The surface that this nanobody covered on a putative quinol monooxygenase from Minwuia sp. consisted of a largely helical stretch, mixing acidic, polar and hydrophobic side chains, and the proline-containing loop that followed it. All structures and outcomes described here were predicted by computation, and none was measured.

Target sequence: MSVVVLLEFKCRQEAYDGLKQTMSAILPDTAKFAGCEQIHAAADDENHSIVLYEVWDAVASQQKYIGWRQETGLMETLGPALREPPAVRTMNVLSF

Starting nanobody sequence: EVQLVESGGGLVQAGGSLRLSCVASGIDLSKVYVAWYRQPPGNERDWVATIFKDRIQYADSVKGRFTVSRDNAKNTLYLQMNSLEPEDTATYYCWDLLNSIWGQGTLVTVSS

Structure prediction before any mutation:
Amino acid sequence: MSVVVLLEFKCRQEAYDGLKQTMSAILPDTAKFAGCEQIHAAADDENHSIVLYEVWDAVASQQKYIGWRQETGLMETLGPALREPPAVRTMNVLSF
Amino acid sequence: EVQLVESGGGLVQAGGSLRLSCVASGIDLSKVYVAWYRQPPGNERDWVATIFKDRIQYADSVKGRFTVSRDNAKNTLYLQMNSLEPEDTATYYCWDLLNSIWGQGTLVTVSS
Repeated sequence: MSVVVLLEFKCRQEAYDGLKQTMSAILPDTAKFAGCEQIHAAADDENHSIVLYEVWDAVASQQKYIGWRQETGLMETLGPALREPPAVRTMNVLSF
Repeated sequence: EVQLVESGGGLVQAGGSLRLSCVASGIDLSKVYVAWYRQPPGNERDWVATIFKDRIQYADSVKGRFTVSRDNAKNTLYLQMNSLEPEDTATYYCWDLLNSIWGQGTLVTVSS
């Protein structure tokens, strides 16, 4: 059953442009990762925040993707850039 | 349930040392990305250090003065803070990015 994962990254002011650049560079690979069905990114420049709306075929697929990013060094880039832990919500797809 | 509990904060004079602890339950700190952050009074939260497995990274402002370590048997992360400066005054948090969890924090006050 497909799931929605909504993520918000609240970024420090001086790191925000760099984080936008990082997201632009890595998200095409996220979109190709096994089980990723959709990904959309929005930038809230006034609050230095990036929001991702992701659709995955299962929670397990998204967890595998996060583990891969952790092993390959993304978190070492995200940690210094963020001013708080990412907000993460996992929800069911609402069909209409 | 996953929890992180920080402790070890207090009042210390400049040049002094403190050791902070972060005790985890519900997760294995040896297998997840964990970071120390701090929030100075009235300011944004600022990154201090991270540890993931054998990879450790420090902010330039604390490099050479602060040391992160992990005791896997106690599932505890430590931040050893030496040569403290008044600018190190902040509430310190440990943070698990994968589970989006951070503790209540522990206050460090460095007096001049």

Residues were numbered sequentially along each chain, without an antibody numbering scheme. In the starting complex, the binder's CDR1 and CDR2 met target Gln70, Glu71, Met75 and Glu76, while CDR3 reached target Ile66 and the loop around Pro85 and Pro86. Each design was made from, and compared with, the best sequence so far, termed the baseline.

With L97M and S100T, predicted affinity remained about that of the baseline. Binder Met97 kept the leucine's contacts with target Met75 and Pro86 and added Leu78, while Thr100 traded a hydrogen bond to the target Pro86 backbone for contact with Val88. Gains and losses may have cancelled, and neither mutation was kept.

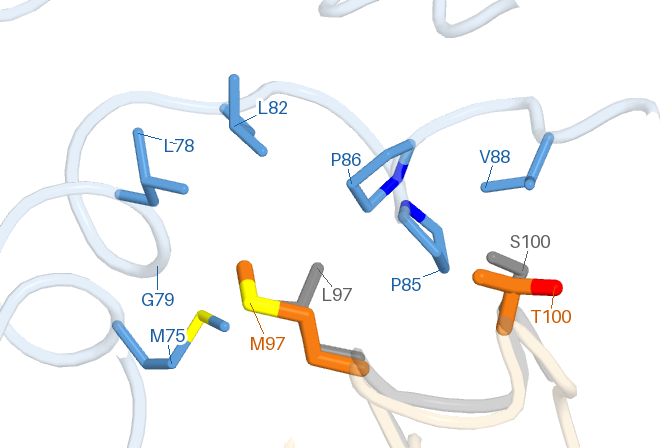
L97M and S100T near target Met75, Leu78, Pro86 and Val88, with old side chains gray, new ones orange and target residues blue. Each close-up shows one of several predicted models, with close polar atoms joined by dashes; the description keeps to bonds found in a majority of the models.

The R55S and Q57N mutations were together roughly neutral for predicted affinity. Binder Arg55 had formed a salt bridge with target Glu76 and hydrogen bonds to the Gln70 and Glu71 backbones. Ser55 made no lasting contact, and Asn57 left target Glu76 to graze Gly79. The binder adopted a different pose, which may have compensated, and the baseline was unchanged.

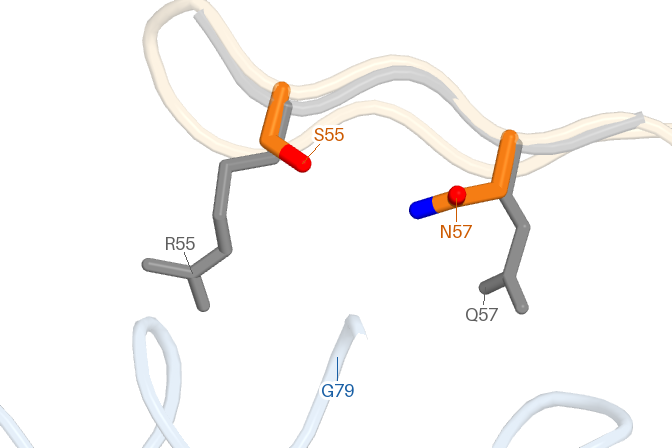
R55S and Q57N near target Gly79, with the old binder laid onto the new pose.

The variant carrying Y33V and L98V was predicted to be a stronger binder than the baseline. Binder Val33 lost the tyrosine's contact with target Glu76 but retained Met75 and Gln70, including its backbone hydrogen bond to the latter. Val98 kept target Ile66 and gained Gln70. Compact branched side chains may have fitted this helical surface better, though neither mutation was tested alone. Both entered the baseline.

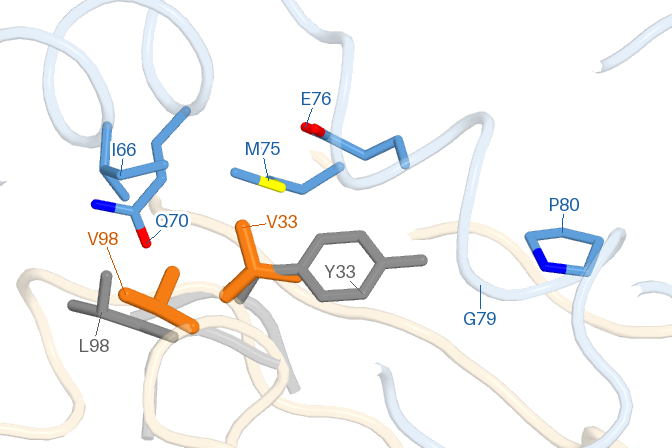
Y33V and L98V near target Ile66, Gln70, Met75 and Glu76.

Modelled binding strength with F52Y and S100K was far lower than for the new baseline. Binder Tyr52 added a hydrogen bond to target Glu71, but Lys100 lost the serine's bond to the target Pro86 backbone and found no stable partner. Binder Val98 also parted from target Gln70.

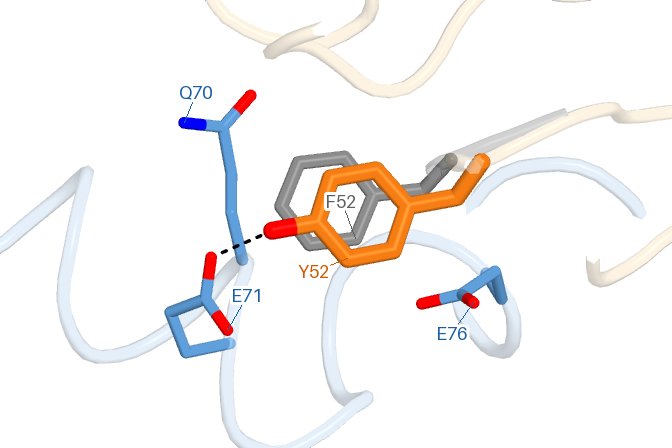
F52Y beside target Gln70, Glu71 and Glu76.

V33F with V98S was unfavorable for predicted binding. Binder Phe33 touched target Met75 and Glu76 but lost the backbone hydrogen bond to Gln70. Ser98 bonded to target Gln70 while giving up Ile66, so a new polar contact apparently did not repay these losses.

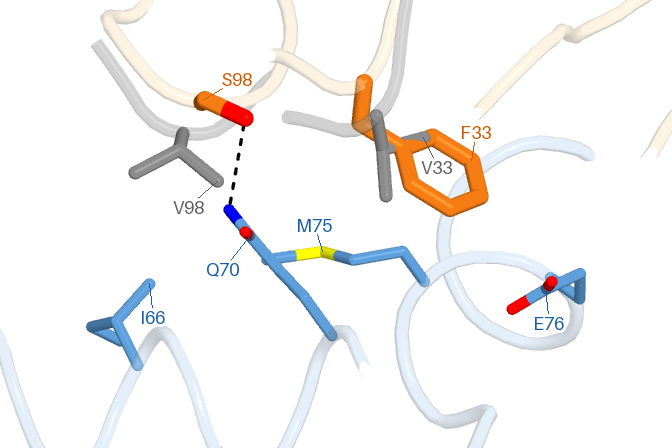
V33F and V98S with target Ile66, Gln70, Met75 and Glu76.

Given V98F and S100H, the nanobody was expected to bind more loosely. Binder Phe98 stayed on target Ile66 but exchanged Gln70 for Met75, and His100 rested against target Val88 in place of the hydrogen bond to Pro86. Larger rings thus reached other hydrophobic residues without a net benefit.

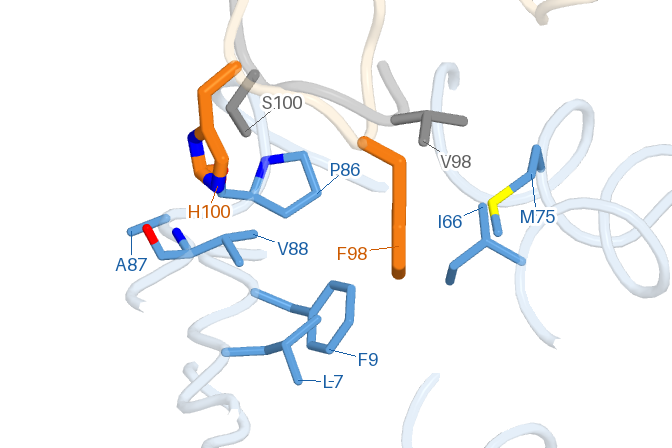
V98F and S100H among target Ile66, Met75, Pro86 and Val88.

With F52V and L97Y, computed affinity diminished. Binder Tyr97 lay against target Pro85 and Pro86, where the leucine had made only glancing contact with the target. Val52, however, exchanged target Glu71 for Glu76, and binder Val33 lost its hydrogen bond to target Gln70, perhaps outweighing the gain at the loop.

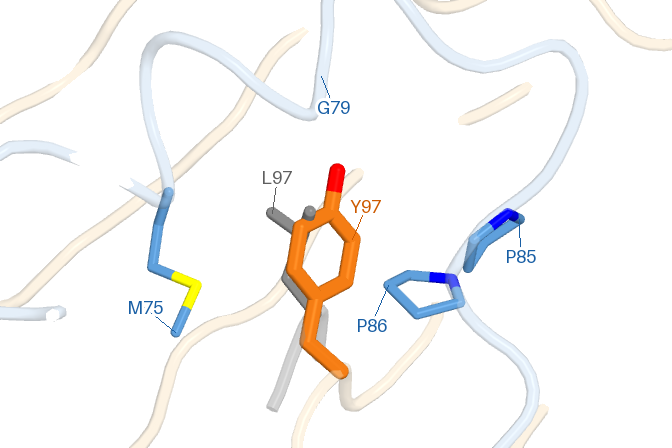
L97Y near target Met75, Gly79, Pro85 and Pro86.

The V98Y and S100R mutations reduced predicted affinity. Binder Tyr98 kept target Ile66 and reached Gln63 instead of Gln70, while Arg100 lay on target Val88 without the serine's hydrogen bond to Pro86. Either exchange could have been responsible.

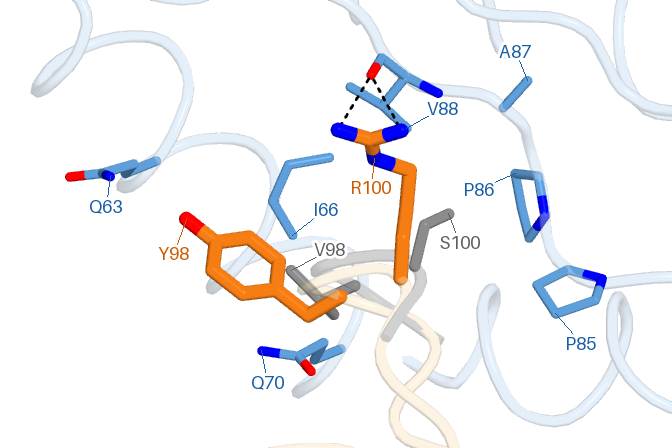
V98Y and S100R near target Gln63, Ile66, Pro86 and Val88.

The variant carrying F52Y and V98Q was modelled as a weaker binder than the baseline. Binder Tyr52 gained a hydrogen bond to target Glu71, and Gln98 gained one to target Gln70 while retaining Ile66. The backbone bond from binder Val33 to target Gln70 disappeared, suggesting that bonds from mobile side chains were an inadequate substitute.

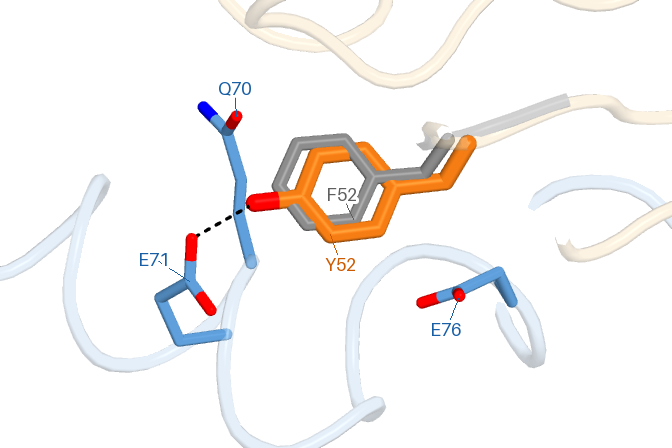
F52Y with target Gln70, Glu71 and Glu76.

Predicted binding strength with F52V and R55K fell far below that of the baseline. Binder Val52 touched only target Glu76, whereas the phenyl ring had covered Gln70 and Glu71. Lys55 preserved the positive charge but neither the salt bridge nor the backbone hydrogen bonds, plausibly because an amine cannot span partners as a guanidinium group can.

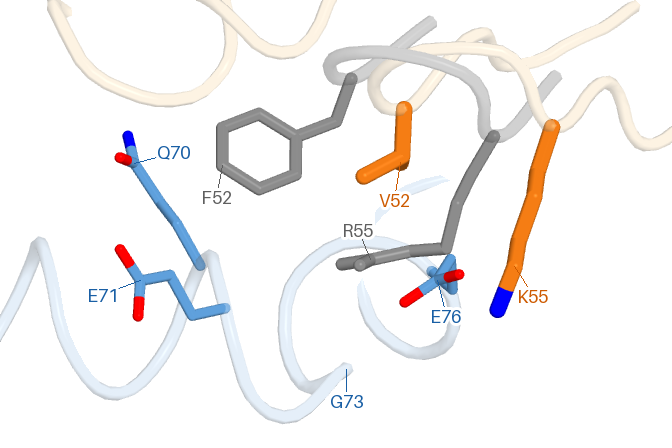
F52V and R55K near target Gln70, Glu71, Gly73 and Glu76.

V32S with F52D was strongly unfavorable for predicted binding. Binder position 32 only brushed target Gln70 before and after. Asp52 replaced the aromatic ring with a negative charge close to target Glu76, a likely source of repulsion, and binder Val33 and Arg55 both lost hydrogen bonds to target Gln70.

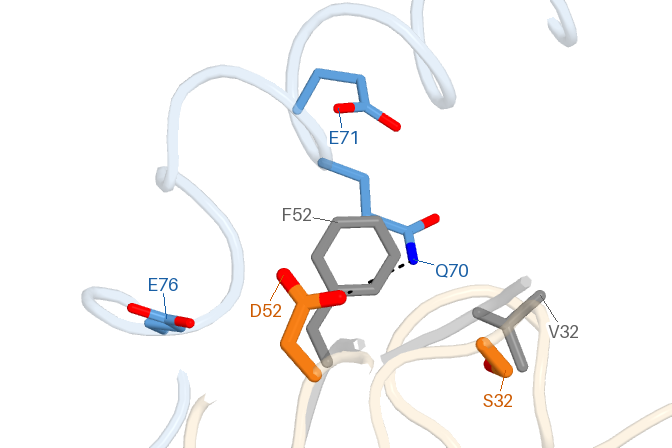
F52D and V32S beside target Gln70, Glu71 and Glu76.

Given K53Y and L97P, the nanobody was expected to bind far more loosely. The complex could not be modelled reliably, so the new contacts were unknown. Tyrosine removed the charge through which binder Lys53 had paired with target Glu71, and proline may have distorted CDR3.

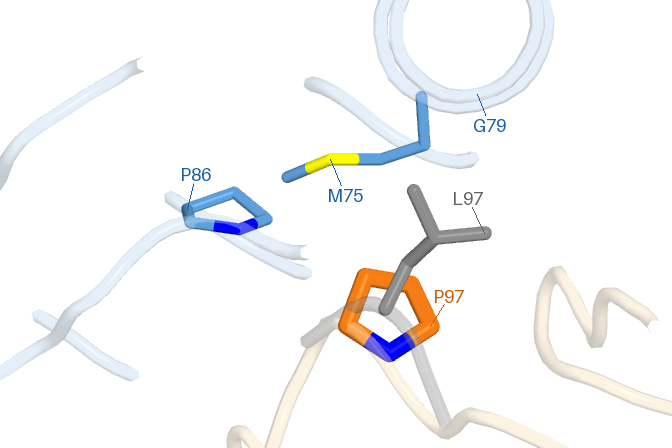
L97P with target Met75, Gly79 and Pro86.

With K53L and S100T, computed affinity declined. Binder Leu53 could not maintain the salt bridge to target Glu71, and binder Phe52 lost contact with the same glutamate. Thr100 touched target Pro86 and Val88 without the serine's hydrogen bond. Since S100T had earlier been part of a neutral pair, the lost charge seemed the likelier cause.

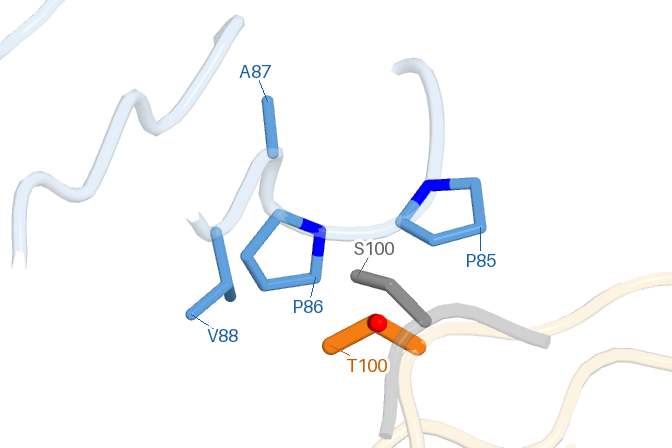
S100T beside target Pro85, Pro86, Ala87 and Val88.

The R55L and S100D mutations greatly reduced predicted affinity. No dependable placement of the binder emerged to explain this. The pair did remove the arginine that had engaged target Gln70, Glu71 and Glu76, and made the binder more negative toward a site already bearing several glutamates.

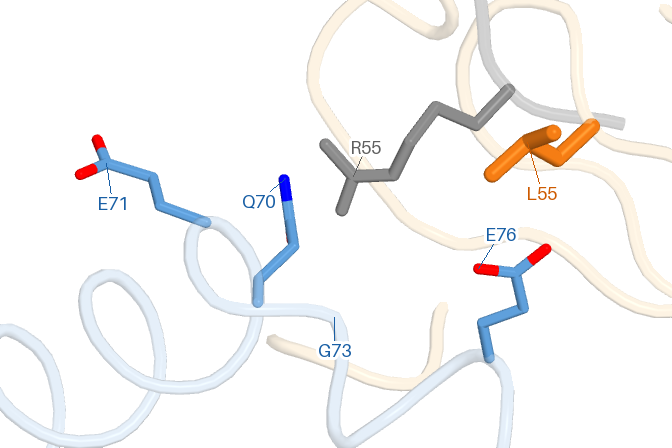
R55L with target Gln70, Glu71, Gly73 and Glu76.

The variant carrying V98R and S100G was predicted to be a stronger binder than the baseline. Binder Arg98 gave up target Gln70 but kept Ile66 and hydrogen-bonded to Gln63, as suited a long aliphatic chain with a polar tip. Gly100 lost the bond to target Pro86 and only skimmed the loop, while binder Tyr37, Thr50 and Trp95 gained packing against target Gly79, Glu76 and Arg83, respectively. Glycine may have let CDR3 settle differently. Both mutations entered the baseline.

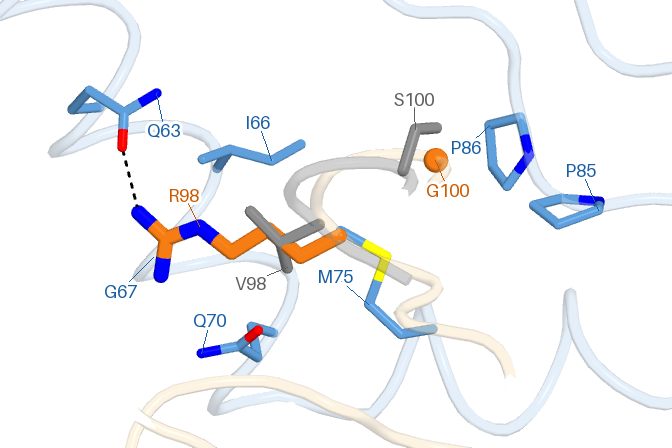
V98R and S100G near target Gln63, Ile66, Pro85 and Pro86.

Modelled binding strength with R98G and G100K was far lower than for this baseline. Binder Gly98 lost the hydrogen bond to target Gln63 and scarcely reached Ile66, and binder Lys31 lost its backbone bond to target Gln70. A new bond from Lys100 to the target Val88 backbone evidently did not compensate.

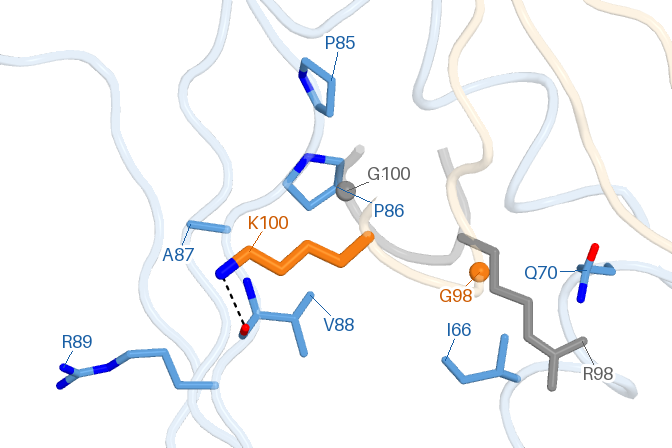
R98G and G100K near target Ile66, Gln70, Pro86 and Val88.

R55K with G100S was unfavorable for predicted binding. Binder Ser100 recovered its hydrogen bond to target Pro86, but Lys55 held none of the arginine's contacts with target Gln70, Glu71 and Glu76. Charge alone again seemed insufficient to hold them, although the loss of glycine may also have contributed to the outcome.

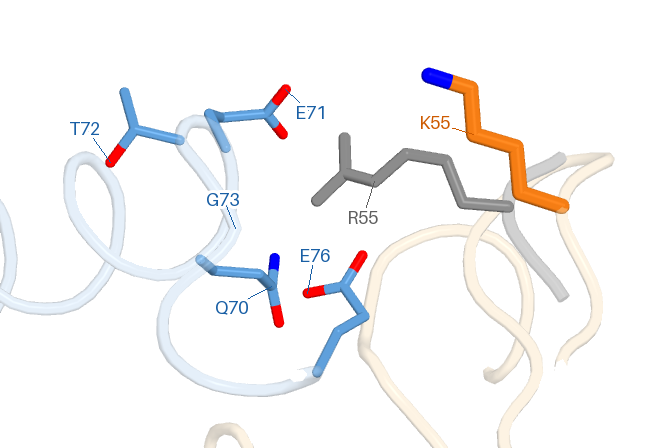
R55K beside target Gln70, Glu71 and Glu76.

Given K31N and R98L, the nanobody was expected to bind much more loosely. Binder Asn31 kept the backbone hydrogen bond to target Gln70, while Leu98 lay against target Ile66, Gln70 and Met75 but could not bond to Gln63. The contacts hardly explained so large a decline, to which the removal of two positive charges may have added.

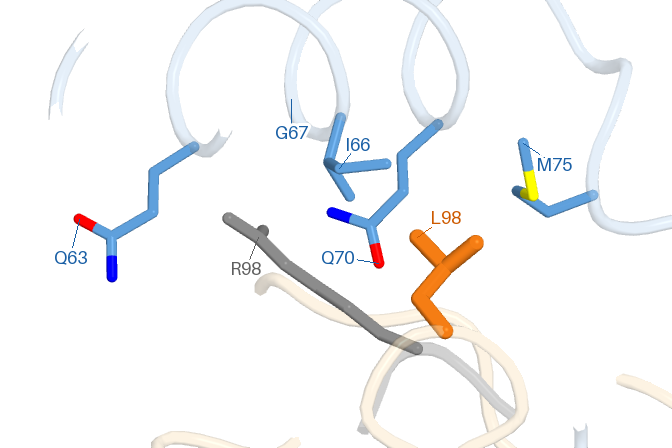
R98L among target Gln63, Ile66, Gln70 and Met75.

With T50S and G100R, computed affinity diminished sharply. Binder Ser50 lost the threonine's contact with target Glu76, whereas Arg100 reached target Val88 and hydrogen-bonded to Thr90. Binder Lys31 and Val33 lost their hydrogen bonds to target Gln70, and Tyr37 its bond to target Gly79, suggesting a shift away from the helical anchors.

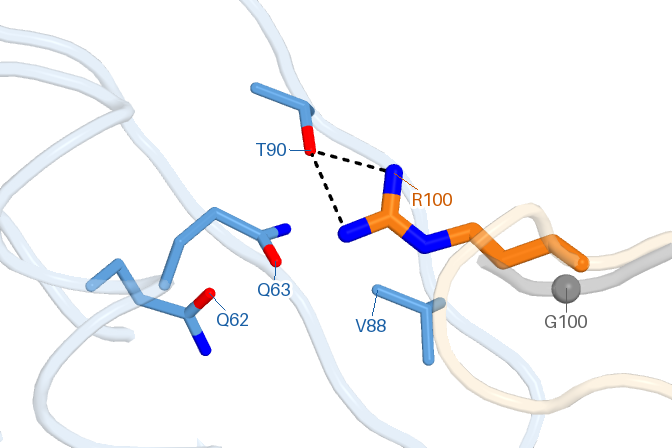
G100R near target Gln62, Gln63, Val88 and Thr90, with the old binder laid onto the new pose.

The best design overall was the one obtained with V98R and S100G, which differed from the starting nanobody by Y33V, L98R and S100G. It was predicted to bind far better than the start, although its interface was modelled with only moderate confidence.

Final nanobody sequence: EVQLVESGGGLVQAGGSLRLSCVASGIDLSKVVVAWYRQPPGNERDWVATIFKDRIQYADSVKGRFTVSRDNAKNTLYLQMNSLEPEDTATYYCWDLRNGIWGQGTLVTVSS

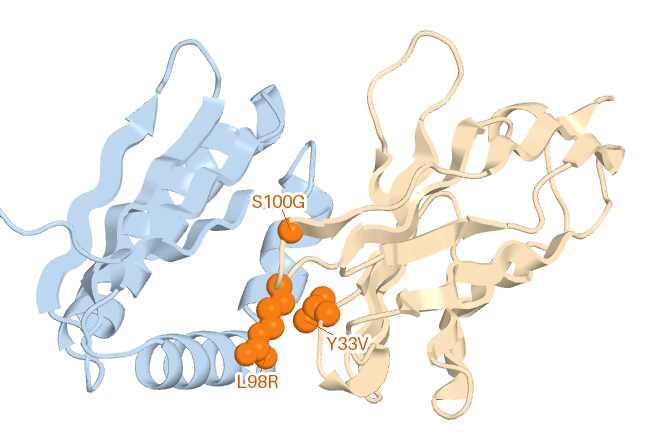
The final complex, with the target pale blue, the binder pale orange and the side chains that differ from the start as orange spheres.

Taken together, the predictions favored a binder that met the target's acidic helical surface with positive and aromatic side chains: Lys53 at target Glu71, Arg55 linking target Glu76 to the nearby backbone, and Phe52 over target Gln70 and Glu71. They also favored a compact Val33, backbone hydrogen bonds from binder positions 31 and 33 to target Gln70, and Arg98 spanning target Ile66 and Gln63 in combination with Gly100. Binder Tyr37, Trp47, Trp95 and Trp102 supplied aromatic contacts between target Gly79 and Pro85, but were never varied.

The predictions disfavored designs with an acid facing target Glu76, rings at binder position 98, or large side chains at position 100, and replacement of Arg55 was tolerated only in a design that changed pose. Because the mutations came in pairs, these preferences remained inferences. Across the series, new side-chain contacts seldom made up for disturbing the hydrogen bonds and salt bridges around target Gln70, Glu71 and Glu76.